The target is a DUF385 domain-containing protein from Streptosporangiaceae: MGGVIGRRRPPVVIPSTPWYTRFWLRLFNPLMRAEIRKGAYTRSMENLILLHFTGRKSGRLYEVPVMKQDLGGRVGVLTEAGWRANFRGGMDIEVTDRGVRRPMTARLETDPEALADLAQEILAESGRAGLERLGIVLTVPRDPTRGELTEAVRRHGTGVVFLTPRD

The starting nanobody, numbered sequentially along its chain: QVQLQESGGGLVQAGGSLRLSCAASGSIFNIVITGWYRQAPGKQRELVAHSIFERITEYADSVKGRFTISRDNAKNTVYLQMNSLKPEDTAVYYCNAAKAFSPDVPIEYWGQGTQVTVSS

Folding the sequences together gives this model.
Amino acid sequence: MGGVIGRRRPPVVIPSTPWYTRFWLRLFNPLMRAEIRKGAYTRSMENLILLHFTGRKSGRLYEVPVMKQDLGGRVGVLTEAGWRANFRGGMDIEVTDRGVRRPMTARLETDPEALADLAQEILAESGRAGLERLGIVLTVPRDPTRGELTEAVRRHGTGVVFLTPRD
Amino acid sequence: QVQLQESGGGLVQAGGSLRLSCAASGSIFNIVITGWYRQAPGKQRELVAHSIFERITEYADSVKGRFTISRDNAKNTVYLQMNSLKPEDTAVYYCNAAKAFSPDVPIEYWGQGTQVTVSS
């Protein structure tokens, strides 16, 4: 959201998630888990995957639908959810993608400098439009500076869970 | 960035049909929710139909059985088929789409709207 009275918006913003979108996505989770397991994907489900892991502290079994993305040649998931903390320092998990369950390592990245570097890679590779993969919206018609990207990430608390195959 | 452009509105007699189109252009990757909303004069904008992951459709009670949302992925176009139109369906109809890069970070896009007027 932009400034109120007399304030200029920051040039780089990561907007908050609307409540109704979170509501609709939560309503779907059981159905989406079933659809991911079946593997009969629509175009809209192209990047939909299911994470399987056990919470480090709770012992709770998680099966979480998420959207995978190509983030600078790596596969990752953008999330603000609390369960992402389980992946600090890396965690061996399983991922179901199009009905196929595979072993992967999930690793959380929250360092604003590291994520700003990633944003710069995406900007170089895919242009300004590619920054939306990190939830980034530009309020100015120019490319952002690295400092502007770093500050936006720091302000918002952005996190990316990177997924790498295991053998 | 996604641009959405509605078409197909107009004047129609009660009992008639219209098909609204919403053409999507720009970066359409990861559009997972498409929908139609409407706003009659002096009223709040209300949901007419959602299509979610192309698996779940939801309709306002007032249009169930009469309206159908659909999508042509080859043309990047969303449709609203409106049958058995009533004067109370008169409104500006807006196309809506949401990209999701995770459940927590959606980006929404809106069209400019198209007028539908149903005469008795």

All structures and effects here are computed rather than measured, with each effect drawn from a comparison of predicted interfaces.

How does a binder with threonine in place of Ser27, phenylalanine in place of Arg55 and alanine in place of Pro103 look? Very poor; predicted binding deteriorates sharply, and no reliable complex emerges. Arg55 in CDR2 normally forms a salt bridge with target Glu35 and a hydrogen bond to the backbone of target Ala40. Phenylalanine can make neither, though the other swaps may share the blame.

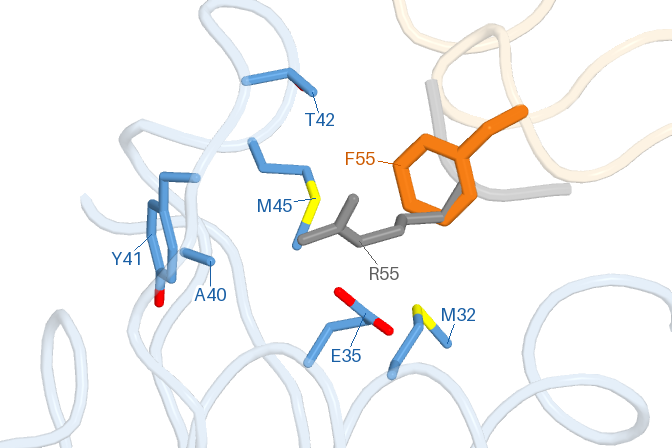
Phenylalanine (new, orange) in place of Arg55 (old, gray), near target Glu35 and Ala40 (blue). Throughout, dashed lines are the polar contacts of just the one model drawn; the text goes by what most predictions agree on, which may be fewer bonds.

How would you describe the impact of proline in place of Tyr109? Strongly negative, most likely. This CDR3 tyrosine only grazes target Glu132, so its contacts do not explain why the mutant cannot be placed with confidence. Proline may distort the loop's base.

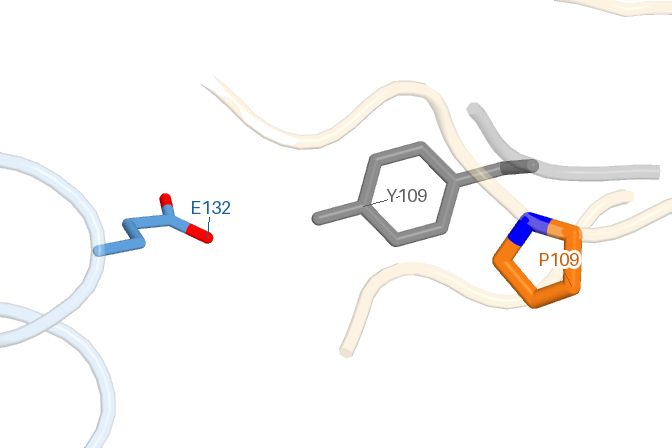
Proline in place of Tyr109, overlaid on the earlier pose beside target Glu132.

Is the mutant with leucine in place of Glu108 worth pursuing? No, it is predicted to bind worse. Leucine still rests against target Tyr20 but cannot hydrogen-bond to it as glutamate does. Binder Ser27, Lys99 and Phe101 also lose contacts with target Glu132.

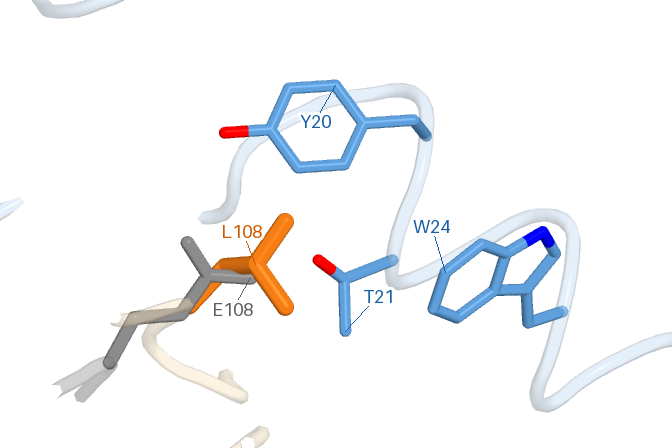
Leucine in place of Glu108, with target Tyr20, Thr21 and Trp24.

How does methionine in place of Phe53 look for binding? Poor; modelled binding deteriorates. The CDR2 ring occupies a largely hydrophobic patch of target Met32, Ser44, Met45, Leu48 and Met67. Methionine trades target Ser44 and Met67 for Leu31 and Glu35, suggesting that a flexible chain fits less snugly.

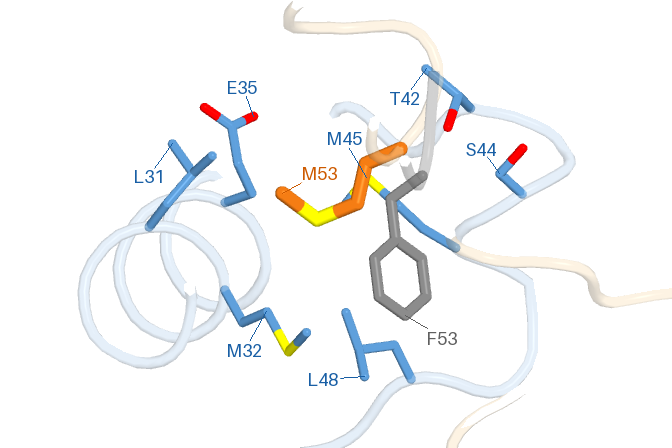
Methionine in place of Phe53, among target Met32, Met45 and Leu48.

What is the impact of valine in place of Phe53? Severely negative, most likely. The binder's position becomes uncertain, perhaps because valine is too short to span the target methionines that the ring reaches.

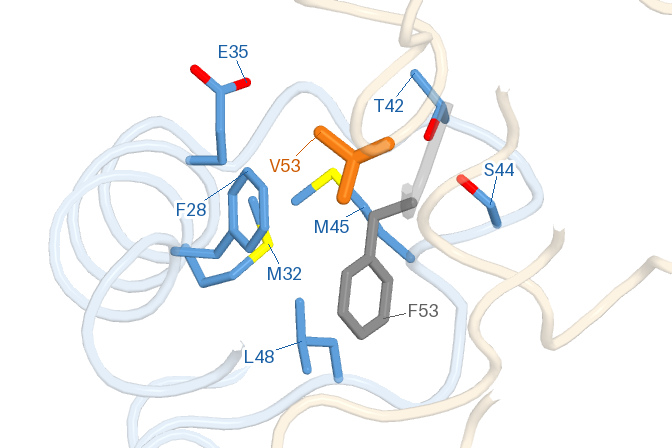
Valine in place of Phe53, near target Met32, Met45 and Leu48.

Is it worth pursuing histidine in place of Ile52, lysine in place of Pro103 and leucine in place of Glu108? No, predicted binding is far worse, with no dependable pose. Leucine is already unfavorable alone. Histidine may also spoil Ile52's hydrophobic contact with target Phe28, while lysine may loosen CDR3.

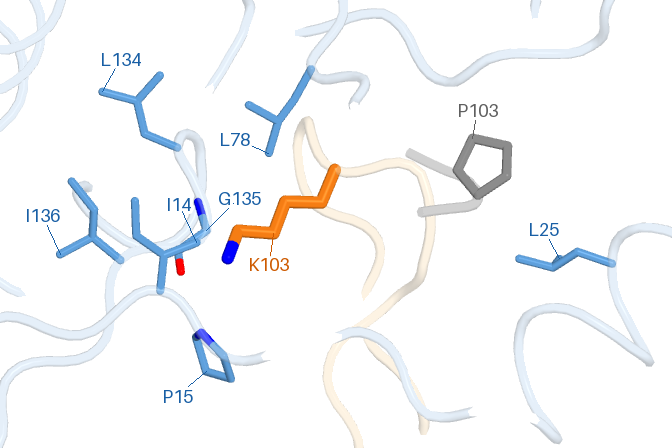
Lysine in place of Pro103, overlaid on the earlier pose near target Leu25 and Leu78.

How does methionine in place of Glu108 look? Poor; computed binding weakens. Like leucine, it keeps the packing against target Tyr20 without the hydrogen bond, and binder Lys99 again loses its salt bridge to target Glu132. Hydrophobic contact alone seems insufficient here.

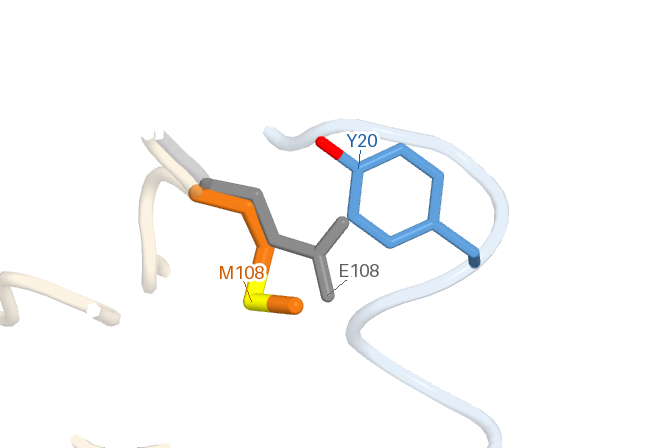
Methionine in place of Glu108 beside target Tyr20, with the old binder overlaid on the new pose.

How would you describe the impact of threonine in place of Glu54, tyrosine in place of Phe101 and leucine in place of Ser102? Very negative, most likely, and the modelled complex is unreliable. Originally, Glu54 hydrogen-bonds to target Arg43 and Ser44, Phe101 lies against target Gln69, Leu78, Glu132 and Arg133, and Ser102 bonds to the backbone of target Leu78. Disturbing any of these could be responsible.

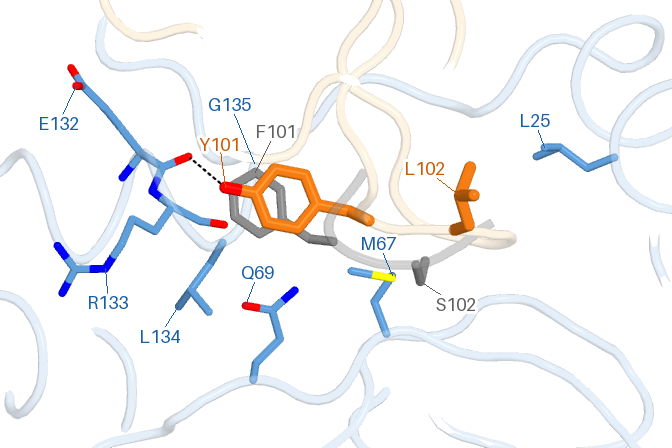
Tyrosine in place of Phe101 and leucine in place of Ser102, near target Gln69, Glu132 and Arg133.

Is serine in place of Asp104 worth pursuing? No, it is expected to bind worse. This CDR3 aspartate hydrogen-bonds to target Thr17, Thr79 and the backbone of Glu80 and Ala81. Serine merely brushes target Leu78, probably lacking the reach and charge to hold that network.

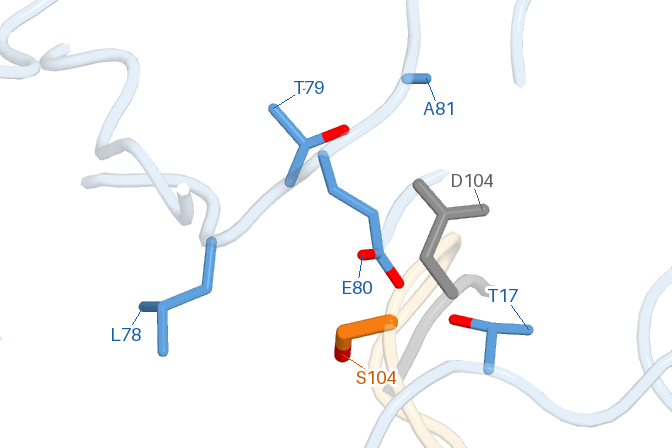
Serine in place of Asp104, with target Thr79, Glu80 and Ala81.

How does leucine in place of Phe53 look? Very poor; predicted binding falls steeply, leaving no trustworthy pose. With methionine and valine also unfavorable, this patch appears to prefer a broad, flat ring over hydrophobicity alone.

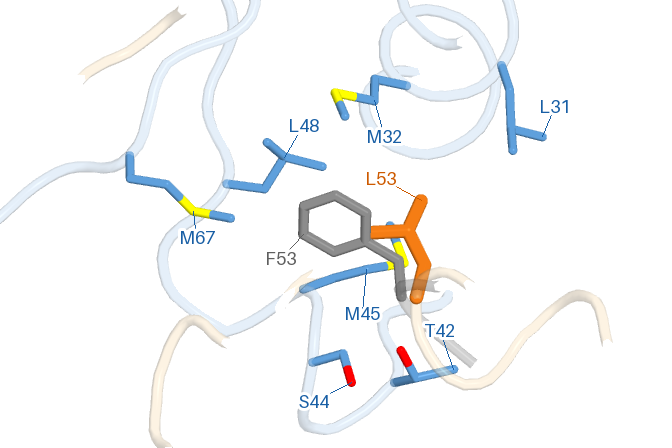
Leucine in place of Phe53, among target Met32, Met45 and Met67.

What is the impact of isoleucine in place of Val32? Negative, most likely. Both CDR1 side chains only skim target Ser44 and Met67, with isoleucine also nearing target Leu25, so local contacts explain little. The extra bulk may shift the loops, since binder Ser27, Lys99 and Phe101 lose contacts with target Glu132.

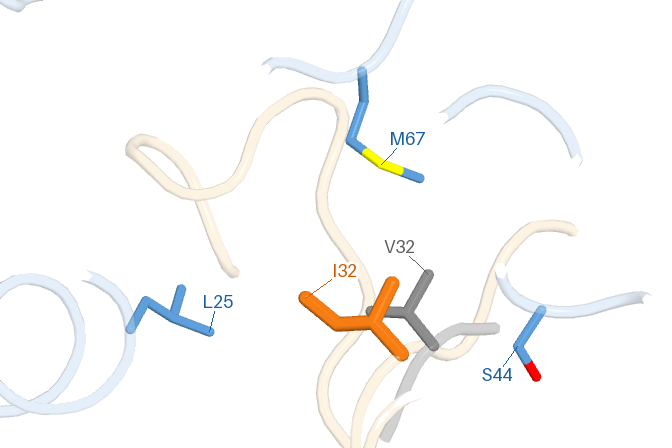
Isoleucine in place of Val32, near target Leu25, Ser44 and Met67.

Is a mutant with phenylalanine in place of His50, histidine in place of Arg55 and tyrosine in place of Ile56 worth pursuing? No, predicted binding is far worse, and its placement is unclear. Histidine probably cannot keep the salt bridge to target Glu35, and the larger rings may crowd target Trp24, Phe28 and Leu31. The starting nanobody remains the best design so far.

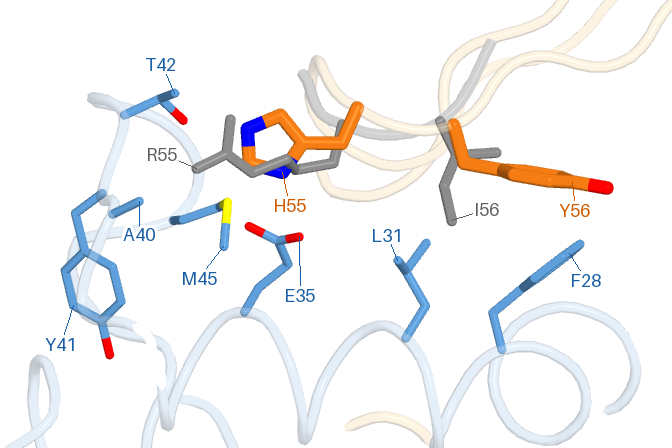
Histidine in place of Arg55 and tyrosine in place of Ile56, near target Phe28, Leu31 and Glu35.

How do threonine in place of Ile28, serine in place of Phe29 and alanine in place of Pro106 look together? Promising: predicted binding improves. Where proline leans on target Thr17 and Thr21, alanine makes a backbone hydrogen bond to Thr17, plausibly using the amide hydrogen that proline lacks. The two CDR1 positions have little target contact before or after, but no swap can be credited alone. All three enter the best design so far.

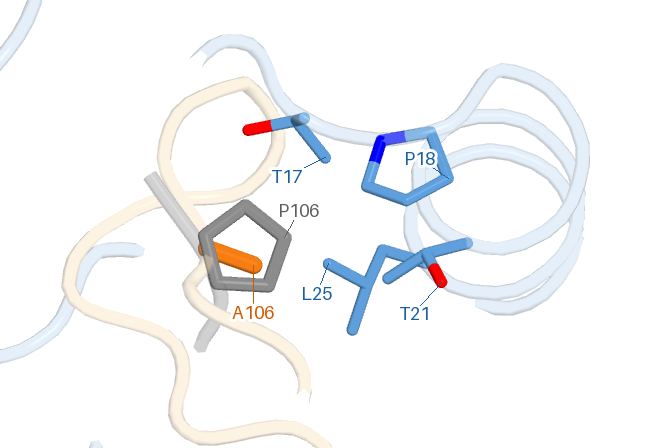
Alanine in place of Pro106, with target Thr17 and Thr21.

How would you describe the impact of serine in place of Asn30? Negligible, most likely. Serine keeps the hydrogen bond to target Asn47 but gives up packing against it and target Met67. Gains elsewhere, including a backbone bond between binder Phe101 and target Met67, may compensate. The binder keeps Asn30.

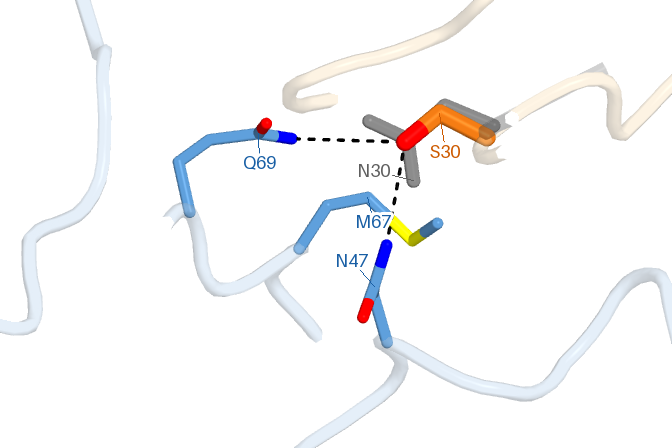
Serine in place of Asn30, near target Asn47 and Met67.

Is phenylalanine in place of Ala100 worth pursuing? Yes, it is predicted to bind better. Alanine scarcely reaches the target, whereas the ring nestles among target Leu25, Met32, Leu48, Pro65, Val66 and Met67. It apparently fills vacant hydrophobic space adjoining the patch that binder Phe53 covers. This swap joins the best design so far.

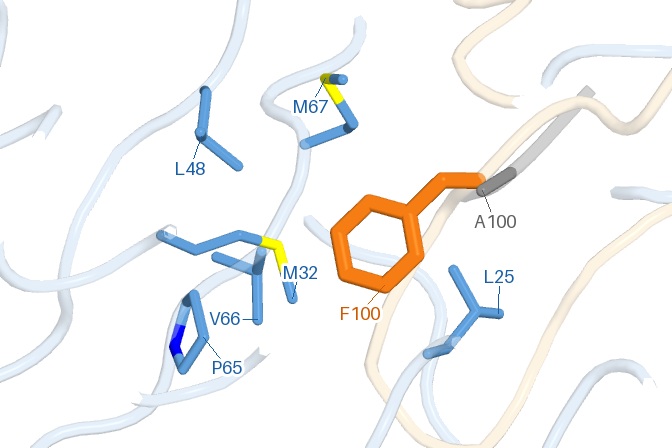
Phenylalanine in place of Ala100, among target Leu25, Met32, Leu48 and Met67.

How do lysine in place of Arg55, lysine in place of Phe100 and isoleucine in place of Tyr109 look? Very poor; modelled binding deteriorates greatly. Lys55 preserves the salt bridge to target Glu35, but Lys100 retains only target Leu25 and Met67 as packing partners. Ile109 drops the hydrogen bond that tyrosine now makes to target Glu132. A charge in the hydrophobic pocket is a plausible culprit, though untested alone.

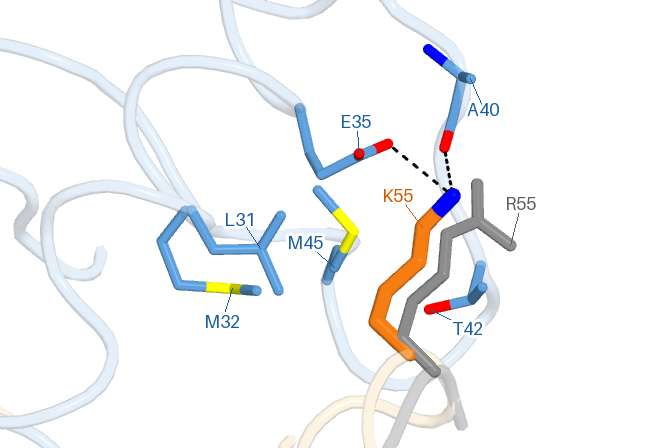
Lysine in place of Arg55, with target Glu35, Ala40 and Thr42.

What is the impact of phenylalanine in place of Ile107? Positive, most likely. The ring keeps isoleucine's contact with target Gly135 and also reaches target Pro15, and aromatic faces often pair well with proline. Binder Gln1 gains contacts with target Glu132 and Val137 too. The swap is carried forward.

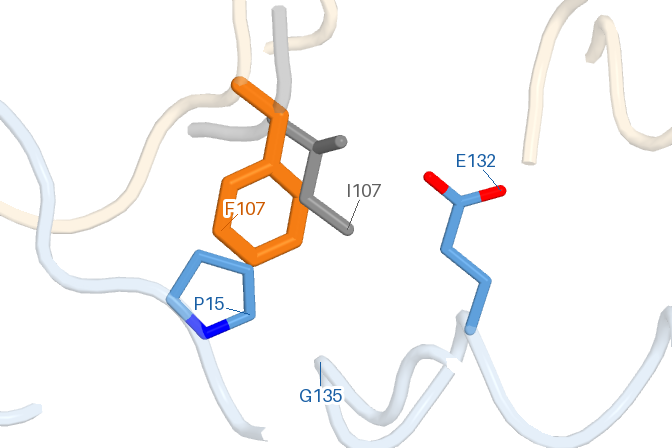
Phenylalanine in place of Ile107, near target Pro15 and Gly135.

Is it worth pursuing histidine in place of Val32, leucine in place of Phe53 and arginine in place of Tyr109? No, this mutant is predicted to bind worse than the best design so far. His32 gains a hydrogen bond to the backbone of target Ser44, but Leu53 stops packing against that serine, and Arg109 loses tyrosine's bond to target Glu132. Leucine's earlier result makes it a suspect, without clearing the others.

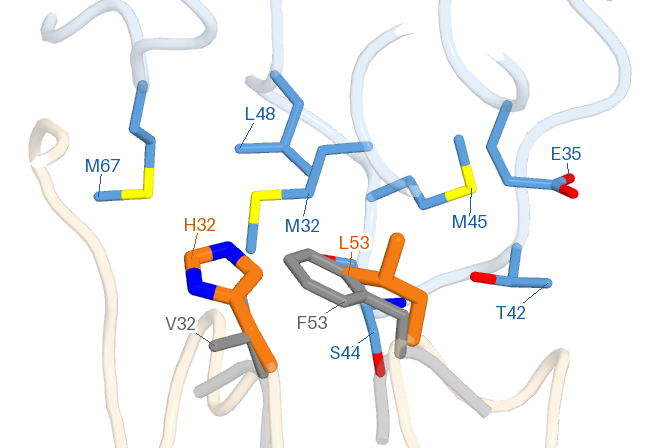
Leucine in place of Phe53 and histidine in place of Val32, near target Ser44, Met45 and Leu48.

The best design overall, predicted to bind far better than the start, carries Thr28, Ser29, Phe100, Ala106 and Phe107: QVQLQESGGGLVQAGGSLRLSCAASGSTSNIVITGWYRQAPGKQRELVAHSIFERITEYADSVKGRFTISRDNAKNTVYLQMNSLKPEDTAVYYCNAAKFFSPDVAFEYWGQGTQVTVSS

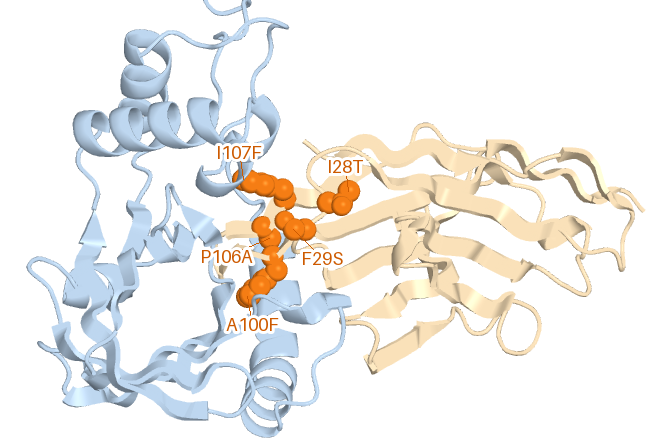
The final complex, with the target pale blue, the binder pale orange and side chains that differ from the start as orange spheres.

For this target, the predictions favor aromatic packing surrounded by specific polar contacts, mainly from CDR2 and CDR3. Binder Phe53 and Phe100 cover the methionine-rich surface, Phe101 lies against target Leu78 and Arg133, and Phe107 reaches target Pro15. The favored polar set includes binder Glu54 for target Arg43 and Ser44, a positive side chain at binder position 55 for target Glu35, and binder Asp104 for target Thr79 through Ala81. Binder Ser27, Lys99 and Tyr109 converge on target Glu132, and an available backbone amide at binder position 106 may help engage target Thr17.

On the binder, the predictions argue against aliphatic replacements for Phe53, serine at 104, hydrophobic replacements for Glu108, isoleucine at 32, proline at 109 and, less certainly, a charge at 100.